Interviewer: The target is a bacterial DUF4926 domain-containing protein: MKSIPLLTLVALTEDLPDHRLTRGQIGTVVEHLEREGEHALLVEFSDENGQTYAMVDIRPDQLMVLHRKTEAA

The starting antibody Fv, numbered sequentially along each chain, is: VH: EVQLVESGPALVKPTQTLTLTCSFSGFSLSTSVTWDSWIRQPPGKALEWLALIVTRRSGDYITYSSSLKTRLTISKDTSKSQVVLTMTNMDPVDTATYYCARIPRDKGILTNAFELWGRGTLVTVSS VL: QPVLTQPPSASGTPGQRVTISCSGSSSNIGAYAVSWYQQVPGTAPKLLIYGNDKRPSGVPDRFSGSKSATSASLAISGLQSEDEADYYCAASDGSSNLTTVFGGGTKLTVL

In silico complex, binder last:
């Protein structure tokens, strides 16, 4: 897995219905996983009170890396 | 090959604290993300999930059965390849077979279900 | 009330198809993946179905799973005497994908 550091903010690009997650929800990368022929990221999703409501293995192509201070362009 | 073995006392007295250990062989907790749980089954009754610990490099995440959370502590010791459950204030109704179980994350199959189980250990709480 | 409800028993004869139901709600079964476990008395449970309808390696394809918005079903076709066991469904309780609740179990008898 190249270049998504731990604790990077990411957004889902698609729904994950078996985990009650929808496109656009924002999570934090908490681990890098290796599975046969694929790279995966463990992503933690927390509510506005900081309480975790999901933790899911997600392929990099299902995520968009969020960048602070790049939104002005 | 991963094997899970529960160990602990077969008999405890009421009010005592139970400590159970799940030992893993063929796998290091420090080299993979693992999801490990304790599940119990009173004789002749249904399975009851107790706790989950998610082991990862960024730190452990822990959750408990809502009805038992004030009595439970789960932890891991990666140097010993062990997961430990502590349950306080034991009562005869807590007599059960206690299992450890794992959701494997390092085999290329994302099961989200308990694929690996120990053989279980019977804990009897005296009356 | 249990979160996931199963019939306490089921029966069938060799070669038949039997189904075992697991009733819940849109917040648990409808929102999170369902798994099924087989337990032969005196042994540890064995995973049969994960992700609603997927089989781990080594589980015969005569075992199948499905779900609706509020319930799940395990089907066993070509029933065999060794299928006599207890069967449990499991899913999240609805609070997160990090919790698990089991159904009450169904004792399957092969006549």
């Amino acid at each position: 897995m190249k270049s998504i550091p731990l604790l990077t903010l990411v957004a889902l690009t698609e729904d994950l219905p078996d985990h009650r997650l929808t496109r656009g929800q924002i999570g934090t990368v908490v681990e890098h996983l290796e599975r046969e022929g694929e790279h995966a990221l463990l992503v933690e999703f927390s509510d506005e009170n900081g309480q975790t409501y999901a933790m899911v293995d997600i392929r990099p192509d299902q995520l968009m890396v969020l960048h602070r201070k790049t939104e002005a362009a | 090959e991963v094997q899970l073995v529960e160990s602990g006392p077969a008999l405890v007295k009421p009010t005592q604290t139970l400590t159970l250990t799940c030992s893993f062989s063929g796998f290091s907790l420090s080299t993979s993300v693992t999801w490990d749980s304790w599940i119990r089954q009173p004789p002749g009754k249904a399975l009851e999930w107790l706790a989950l610990i998610v082991t990862r490099r960024s730190g452990d995440y822990i959750t408990y059965s809502s009805s038992l959370k004030t009595r439970l502590t789960i932890s891991k010791d990666t140097s010993k390849s062990q997961v430990v459950l502590t349950m306080t204030n034991m009562d005869p109704v807590d007599t059960a077979t206690y299992y450890c179980a794992r959701i494997p994350r390092d085999k290329g199959i994302l099961t989200n279900a308990f694929e690996l189980w120990g053989r279980g250990t019977l804990v009897t709480v005296s009356s | 009330q249990p979160v996931l409800t199963q019939p306490p028993s089921a029966s069938g004869t060799p070669g038949q198809r039997v189904t075992i139901s697991c009733s819940g709600s849109s917040s648990n079964i409808g929102a999170y993946a369902v798994s099924w476990y087989q337990q032969v008395p005196g042994t540890a449970p064995k995973l049969l179905i994960y992700g609603n309808d997927k089989r781990p390696s080594g589980v015969p394809d005569r075992f199948s799973g499905s779900k609706s918005a509020t319930s799940a079903s395990l089907a066993i076709s070509g029933l065999q005497s060794e299928d006599e066991a207890d069967y449990y469904c499991a899913a999240s309780d609805g609070s997160s994908n990090l919790t698990t609740v089991f159904g009450g179990g169904t004792k399957l008898t092969v006549l």

Designer: All structures and binding outcomes here are computed predictions, not measurements.

Interviewer: After VH R57S/Y61G with VL Y32L, does the starting design bind more or less strongly?

Designer: Far less strongly, the prediction suggests, so the start remains the reference. There, VH R57 forms a salt bridge with target E31, VH Y61 lies against target T52 and M55, and VL Y32 against target H19 and R20. The candidate has no reliable pose, so I can't apportion blame.

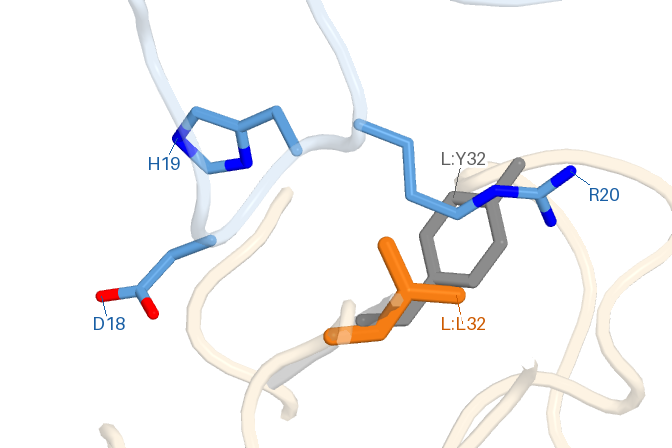
VL Y32L near target D18, H19 and R20, with the old side chain gray, the new one orange and target residues blue. Dashes in these pictures mark polar contacts in a single prediction; the text follows the consensus of the predictions, so the two can differ.

Interviewer: Is VH W35F/G108K with VL A31D a gain-of-affinity combination?

Designer: Yes, predicted affinity improves greatly, making this the reference. In CDR-L1, D31 adds a salt bridge and a backbone hydrogen bond to target R20, although VL G94 loses its bond there. VH F35 rests on target L42, whereas tryptophan touched M55, and VH K108 reaches target E36. Charge pairing plausibly helps, but no edit is isolated.

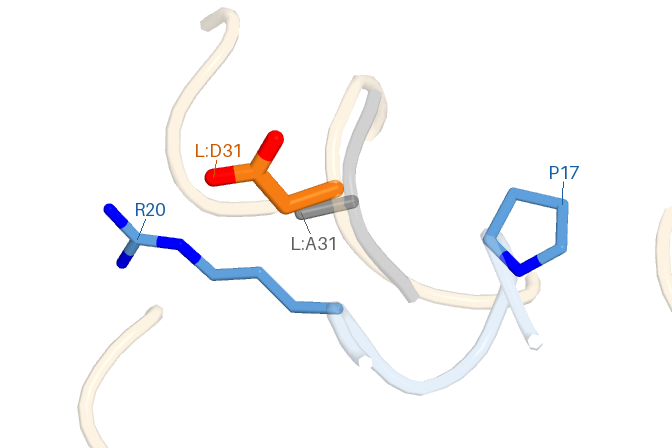
VL A31D beside target P17 and R20.

Interviewer: With VH R56F, is binding tightened or loosened?

Designer: Much loosened in the model, so the reference stands. In CDR-H2, phenylalanine keeps arginine's packing against target V30, E31 and M55 but loses the salt bridge to E44. VH R105 also loses its bridge to target D57. Leaving those acids without their partners may be the cost.

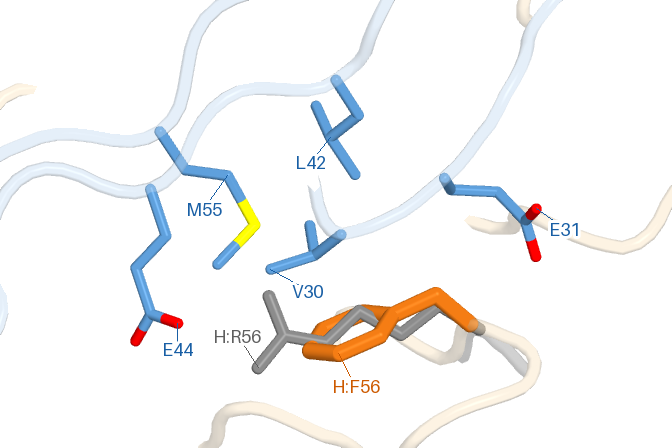
VH R56F among target V30, E31, L42, E44 and M55.

Interviewer: True or false: VH R56Q/L110N with VL N52D changes binding very little.

Designer: False; predicted binding deteriorates sharply, and the edits are dropped. No dependable pose emerges. Glutamine cannot replace the charge facing target E44, VH L110 had packed against target R35 and D57, and VL N52D puts an acid where asparagine hydrogen-bonded to target D18. Any of these could contribute.

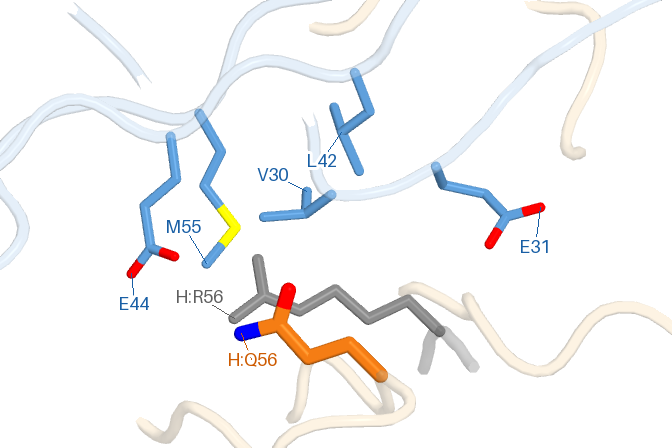
VH R56Q with target V30, E31, L42, E44 and M55.

Interviewer: True or false: VH R56M with VL D31R/N97L would boost affinity.

Designer: False; computed affinity falls steeply, so the reference holds. The binder adopts a different pose, without the salt bridges to target E44 and R20. VL N97, in CDR-L3, had hydrogen-bonded to target H19 and the backbone of Y53 and M55; leucine instead touches target L7. An arginine facing target R20 would be repelled, which may encourage the move.

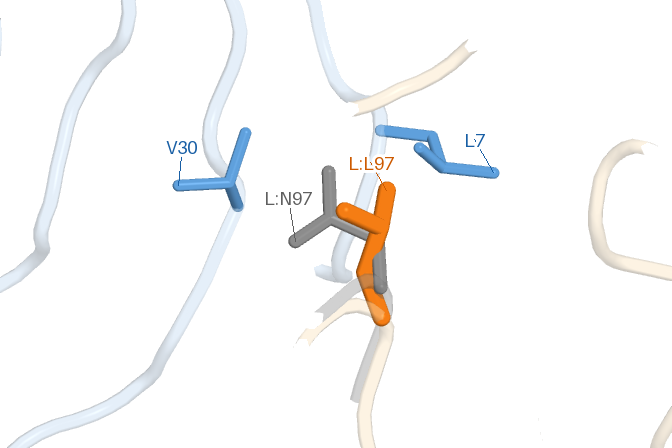
VL N97L near target L7 and V30, with the old binder laid onto the new pose.

Interviewer: After VH R56H/S58D with VL A33G, is binding stronger or weaker?

Designer: Far weaker, by prediction, and we keep the reference. VH H56 retains only target V30, losing the E44 bridge, and VH D58 loses serine's hydrogen bond to the V30 backbone. VL G33 keeps its backbone bond to target D18 but not alanine's packing. These losses probably add up.

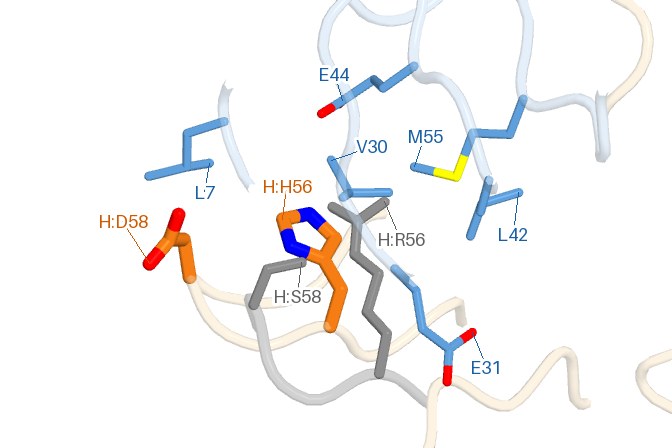
VH R56H/S58D with target L7, V30, E31, L42, E44 and M55.

Interviewer: Is VH D106A a gain-of-affinity edit?

Designer: No, it reduces predicted affinity and is set aside. This CDR-H3 aspartate only grazes target R35, while alanine gains a backbone hydrogen bond to it. However, VH L110 leaves target R35 and D57 as VH I109 moves against D57. The contacts don't clearly explain the decline.

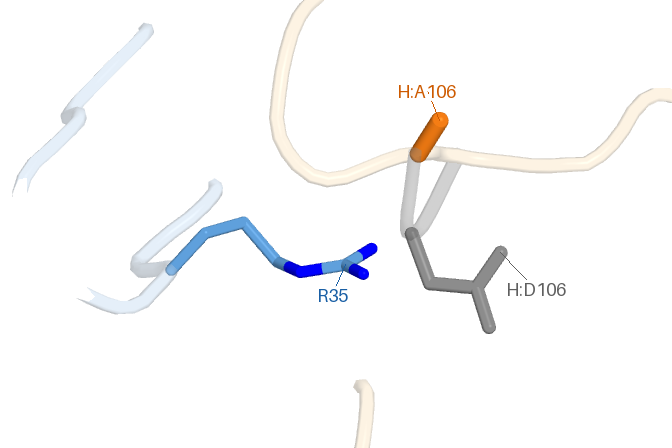
VH D106A next to target R35.

Interviewer: Does VH K108Y with VL S96Y/N97V tighten or loosen binding?

Designer: It loosens it greatly in the prediction, leaving the reference unchanged. In the reference, VH K108 touches target E36, VL S96 sits against target Y53, and VL N97 hydrogen-bonds to the target strand. Valine's side chain cannot make such bonds, but without a trustworthy pose that is only a possible cause.

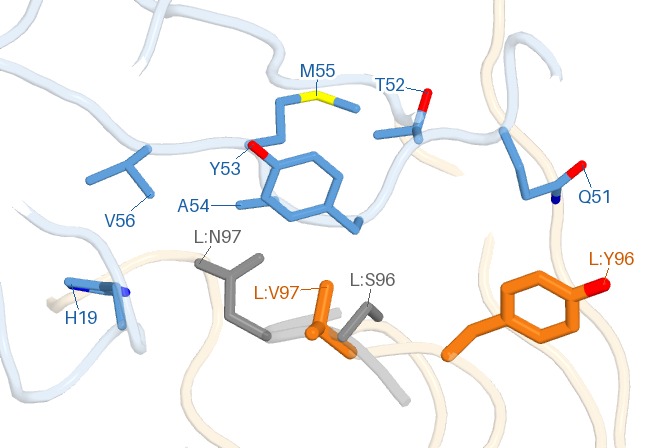
VL S96Y/N97V with target H19 and the stretch from Q51 to V56.

Interviewer: True or false: VH L110P with VL D31A/G94D makes little difference.

Designer: False; modelled binding worsens, so these aren't kept. VH P110 still packs against target R35 and D57. VL A31 keeps its backbone bond to target R20 but loses the salt bridge, and VL D94 reaches R20 through a backbone bond without restoring the charge pair. That loss is a plausible cause, though proline could also strain CDR-H3.

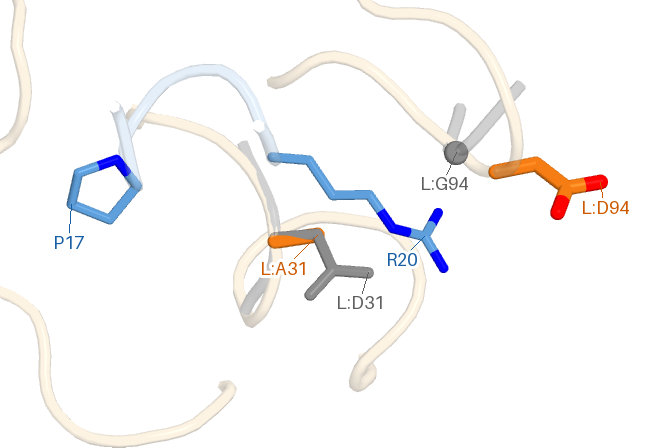
VL D31A/G94D near target P17 and R20.

Interviewer: True or false: VH R56F/Y61N/R105Q would raise affinity.

Designer: True, predicted affinity goes up, and this becomes the reference. VH F56 again gives up the bridge to target E44, but now VH N61 hydrogen-bonds to E44 and T52 while preserving tyrosine's packing. VH Q105 loses the bridge to target D57, and VH K108 takes up contact with that residue.

Interviewer: How does that square with VH R56F alone?

Designer: Its effect depends on the accompanying edits. I infer that target E44 needs a polar partner, which asparagine can supply from another position.

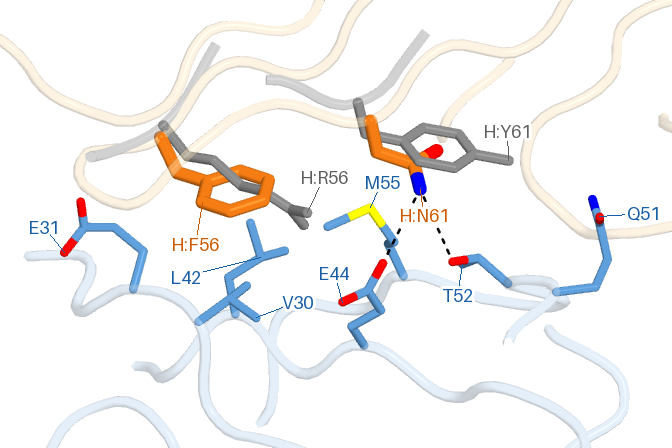
VH R56F/Y61N among target V30, E31, L42, E44, Q51, T52 and M55.

Interviewer: After VH L110M, does the binder hold on more or less firmly?

Designer: More firmly, the model suggests, so it joins the reference. By now this CDR-H3 leucine has left target R35 and D57 and merely brushes H19. Methionine packs against that histidine, probably because its longer, flexible side chain reaches the ring more easily.

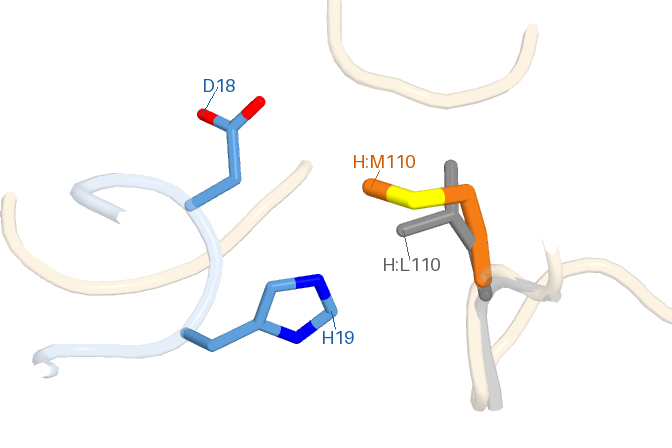
VH L110M beside target D18 and H19.

Interviewer: Is VH N61L a gain-of-affinity edit?

Designer: No, predicted affinity drops heavily, and asparagine stays. Leucine is similar in size and still packs against target T52 and M55, but cannot hydrogen-bond to E44 or T52. VH F35 also loses touch with target L42. This single edit supports the idea that polar bonding matters here beyond filling space.

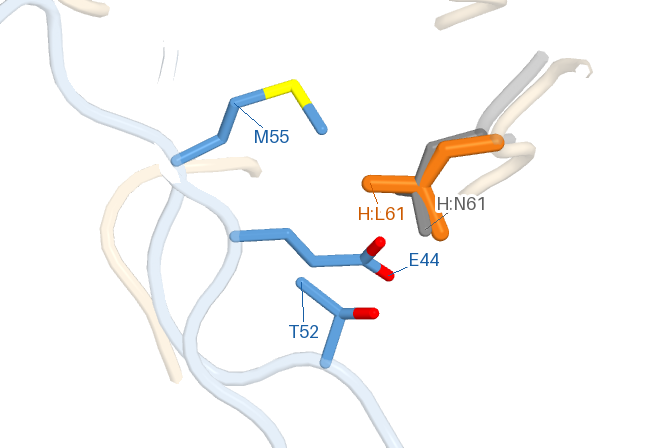
VH N61L with target E44, T52 and M55.

Interviewer: With VH N61Y/K108G and VL D31A, is binding tightened or loosened?

Designer: Greatly loosened, as computed, so the reference is retained. These return to starting residues. VH Y61 packs but lacks asparagine's hydrogen bonds, VH G108 loses lysine's salt bridge and hydrogen bond to target D57, and VL A31 loses the bridge to target R20. New bonds from VH D106 to the target E36 backbone apparently don't compensate.

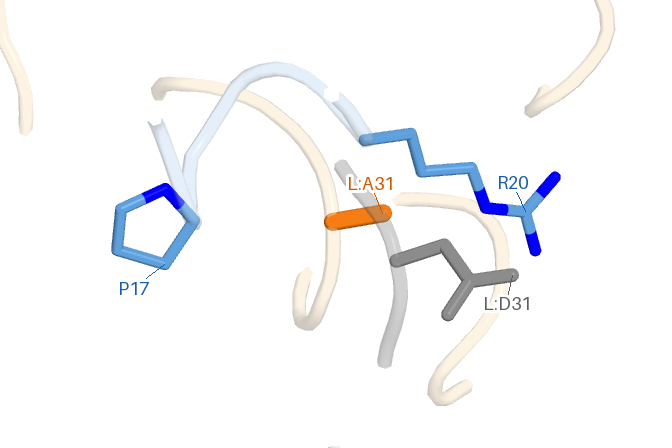
VL D31A near target P17 and R20.

Interviewer: True or false: VH S32T with VL G51L/N52F leaves binding much the same.

Designer: False; predicted binding deteriorates badly, and none is kept. In CDR-H1, threonine loses serine's bond to the target H32 backbone. In CDR-L2, L51 gains packing against target D18, but F52 loses the hydrogen bond to it. VL D31 and A33 also lose their backbone bonds to target R20 and D18, suggesting that the added bulk displaces this loop.

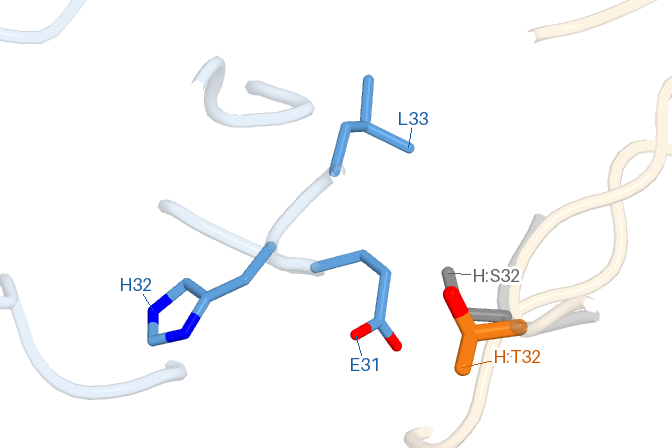
VH S32T beside target E31, H32 and L33.

Interviewer: True or false: VL Y32I/S95F/N97G would boost affinity.

Designer: False; predicted affinity goes far down, and the reference stays. The edits remove the VL Y32 ring from target H19 and R20, enlarge VL S95 where it skims target Y53, and strip away the hydrogen-bonding side chain of VL N97. With no credible pose, their effects can't be separated.

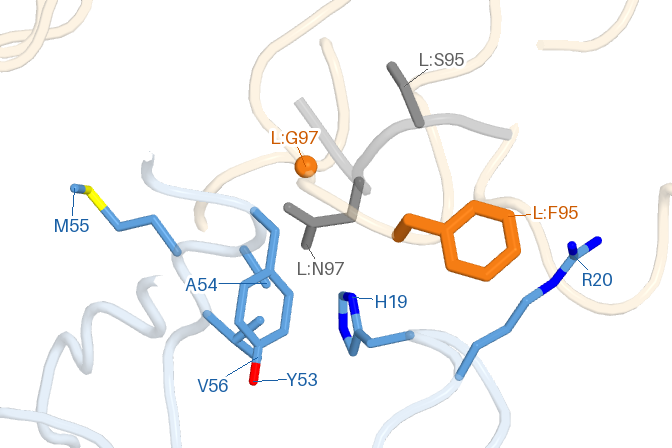
VL S95F/N97G with target H19, R20, Y53, A54, M55 and V56.

Interviewer: Which design comes out best overall?

Designer: The one carrying VH W35F/R56F/Y61N/R105Q/G108K/L110M and VL A31D. It has a confidently modelled interface and is predicted to bind far better than the start: VH: EVQLVESGPALVKPTQTLTLTCSFSGFSLSTSVTFDSWIRQPPGKALEWLALIVTFRSGDNITYSSSLKTRLTISKDTSKSQVVLTMTNMDPVDTATYYCARIPQDKKIMTNAFELWGRGTLVTVSS VL: QPVLTQPPSASGTPGQRVTISCSGSSSNIGDYAVSWYQQVPGTAPKLLIYGNDKRPSGVPDRFSGSKSATSASLAISGLQSEDEADYYCAASDGSSNLTTVFGGGTKLTVL

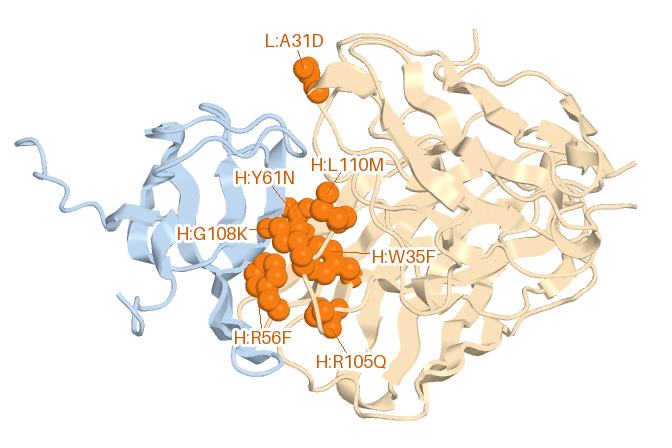
The whole final complex, with the target pale blue, the binder pale orange and side chains that differ from the start as orange spheres.

Interviewer: What does this target want from a binder?

Designer: The predictions favor packing across its strands, with polar partners for its charged residues. VH V33, F35, V54 and F56 cover the patch around target V30, L33, L42 and M55. Target E44 then favors a hydrogen-bond donor, here asparagine at VH 61. Positive side chains at VH 57 and 108 meet target E31 and D57, and VH S32 bonds to the target H32 backbone.

At the target's D18 to R20 loop, the predictions favor an acid at VL 31, asparagine at VL 52, and packing from VL Y32, VL A33 and VH M110. VL N97 links that loop to the strand from target Y53 to M55. The single-edit evidence is clearest for VH N61 and M110; most other preferences are inferred from combined edits and contacts.

The models argue against leaving target E44 unpartnered, placing like charges opposite target D18 or R20, crowding D18 with bulky hydrophobic groups, or trading away the hydrogen bonds of VH N61 and VL N97.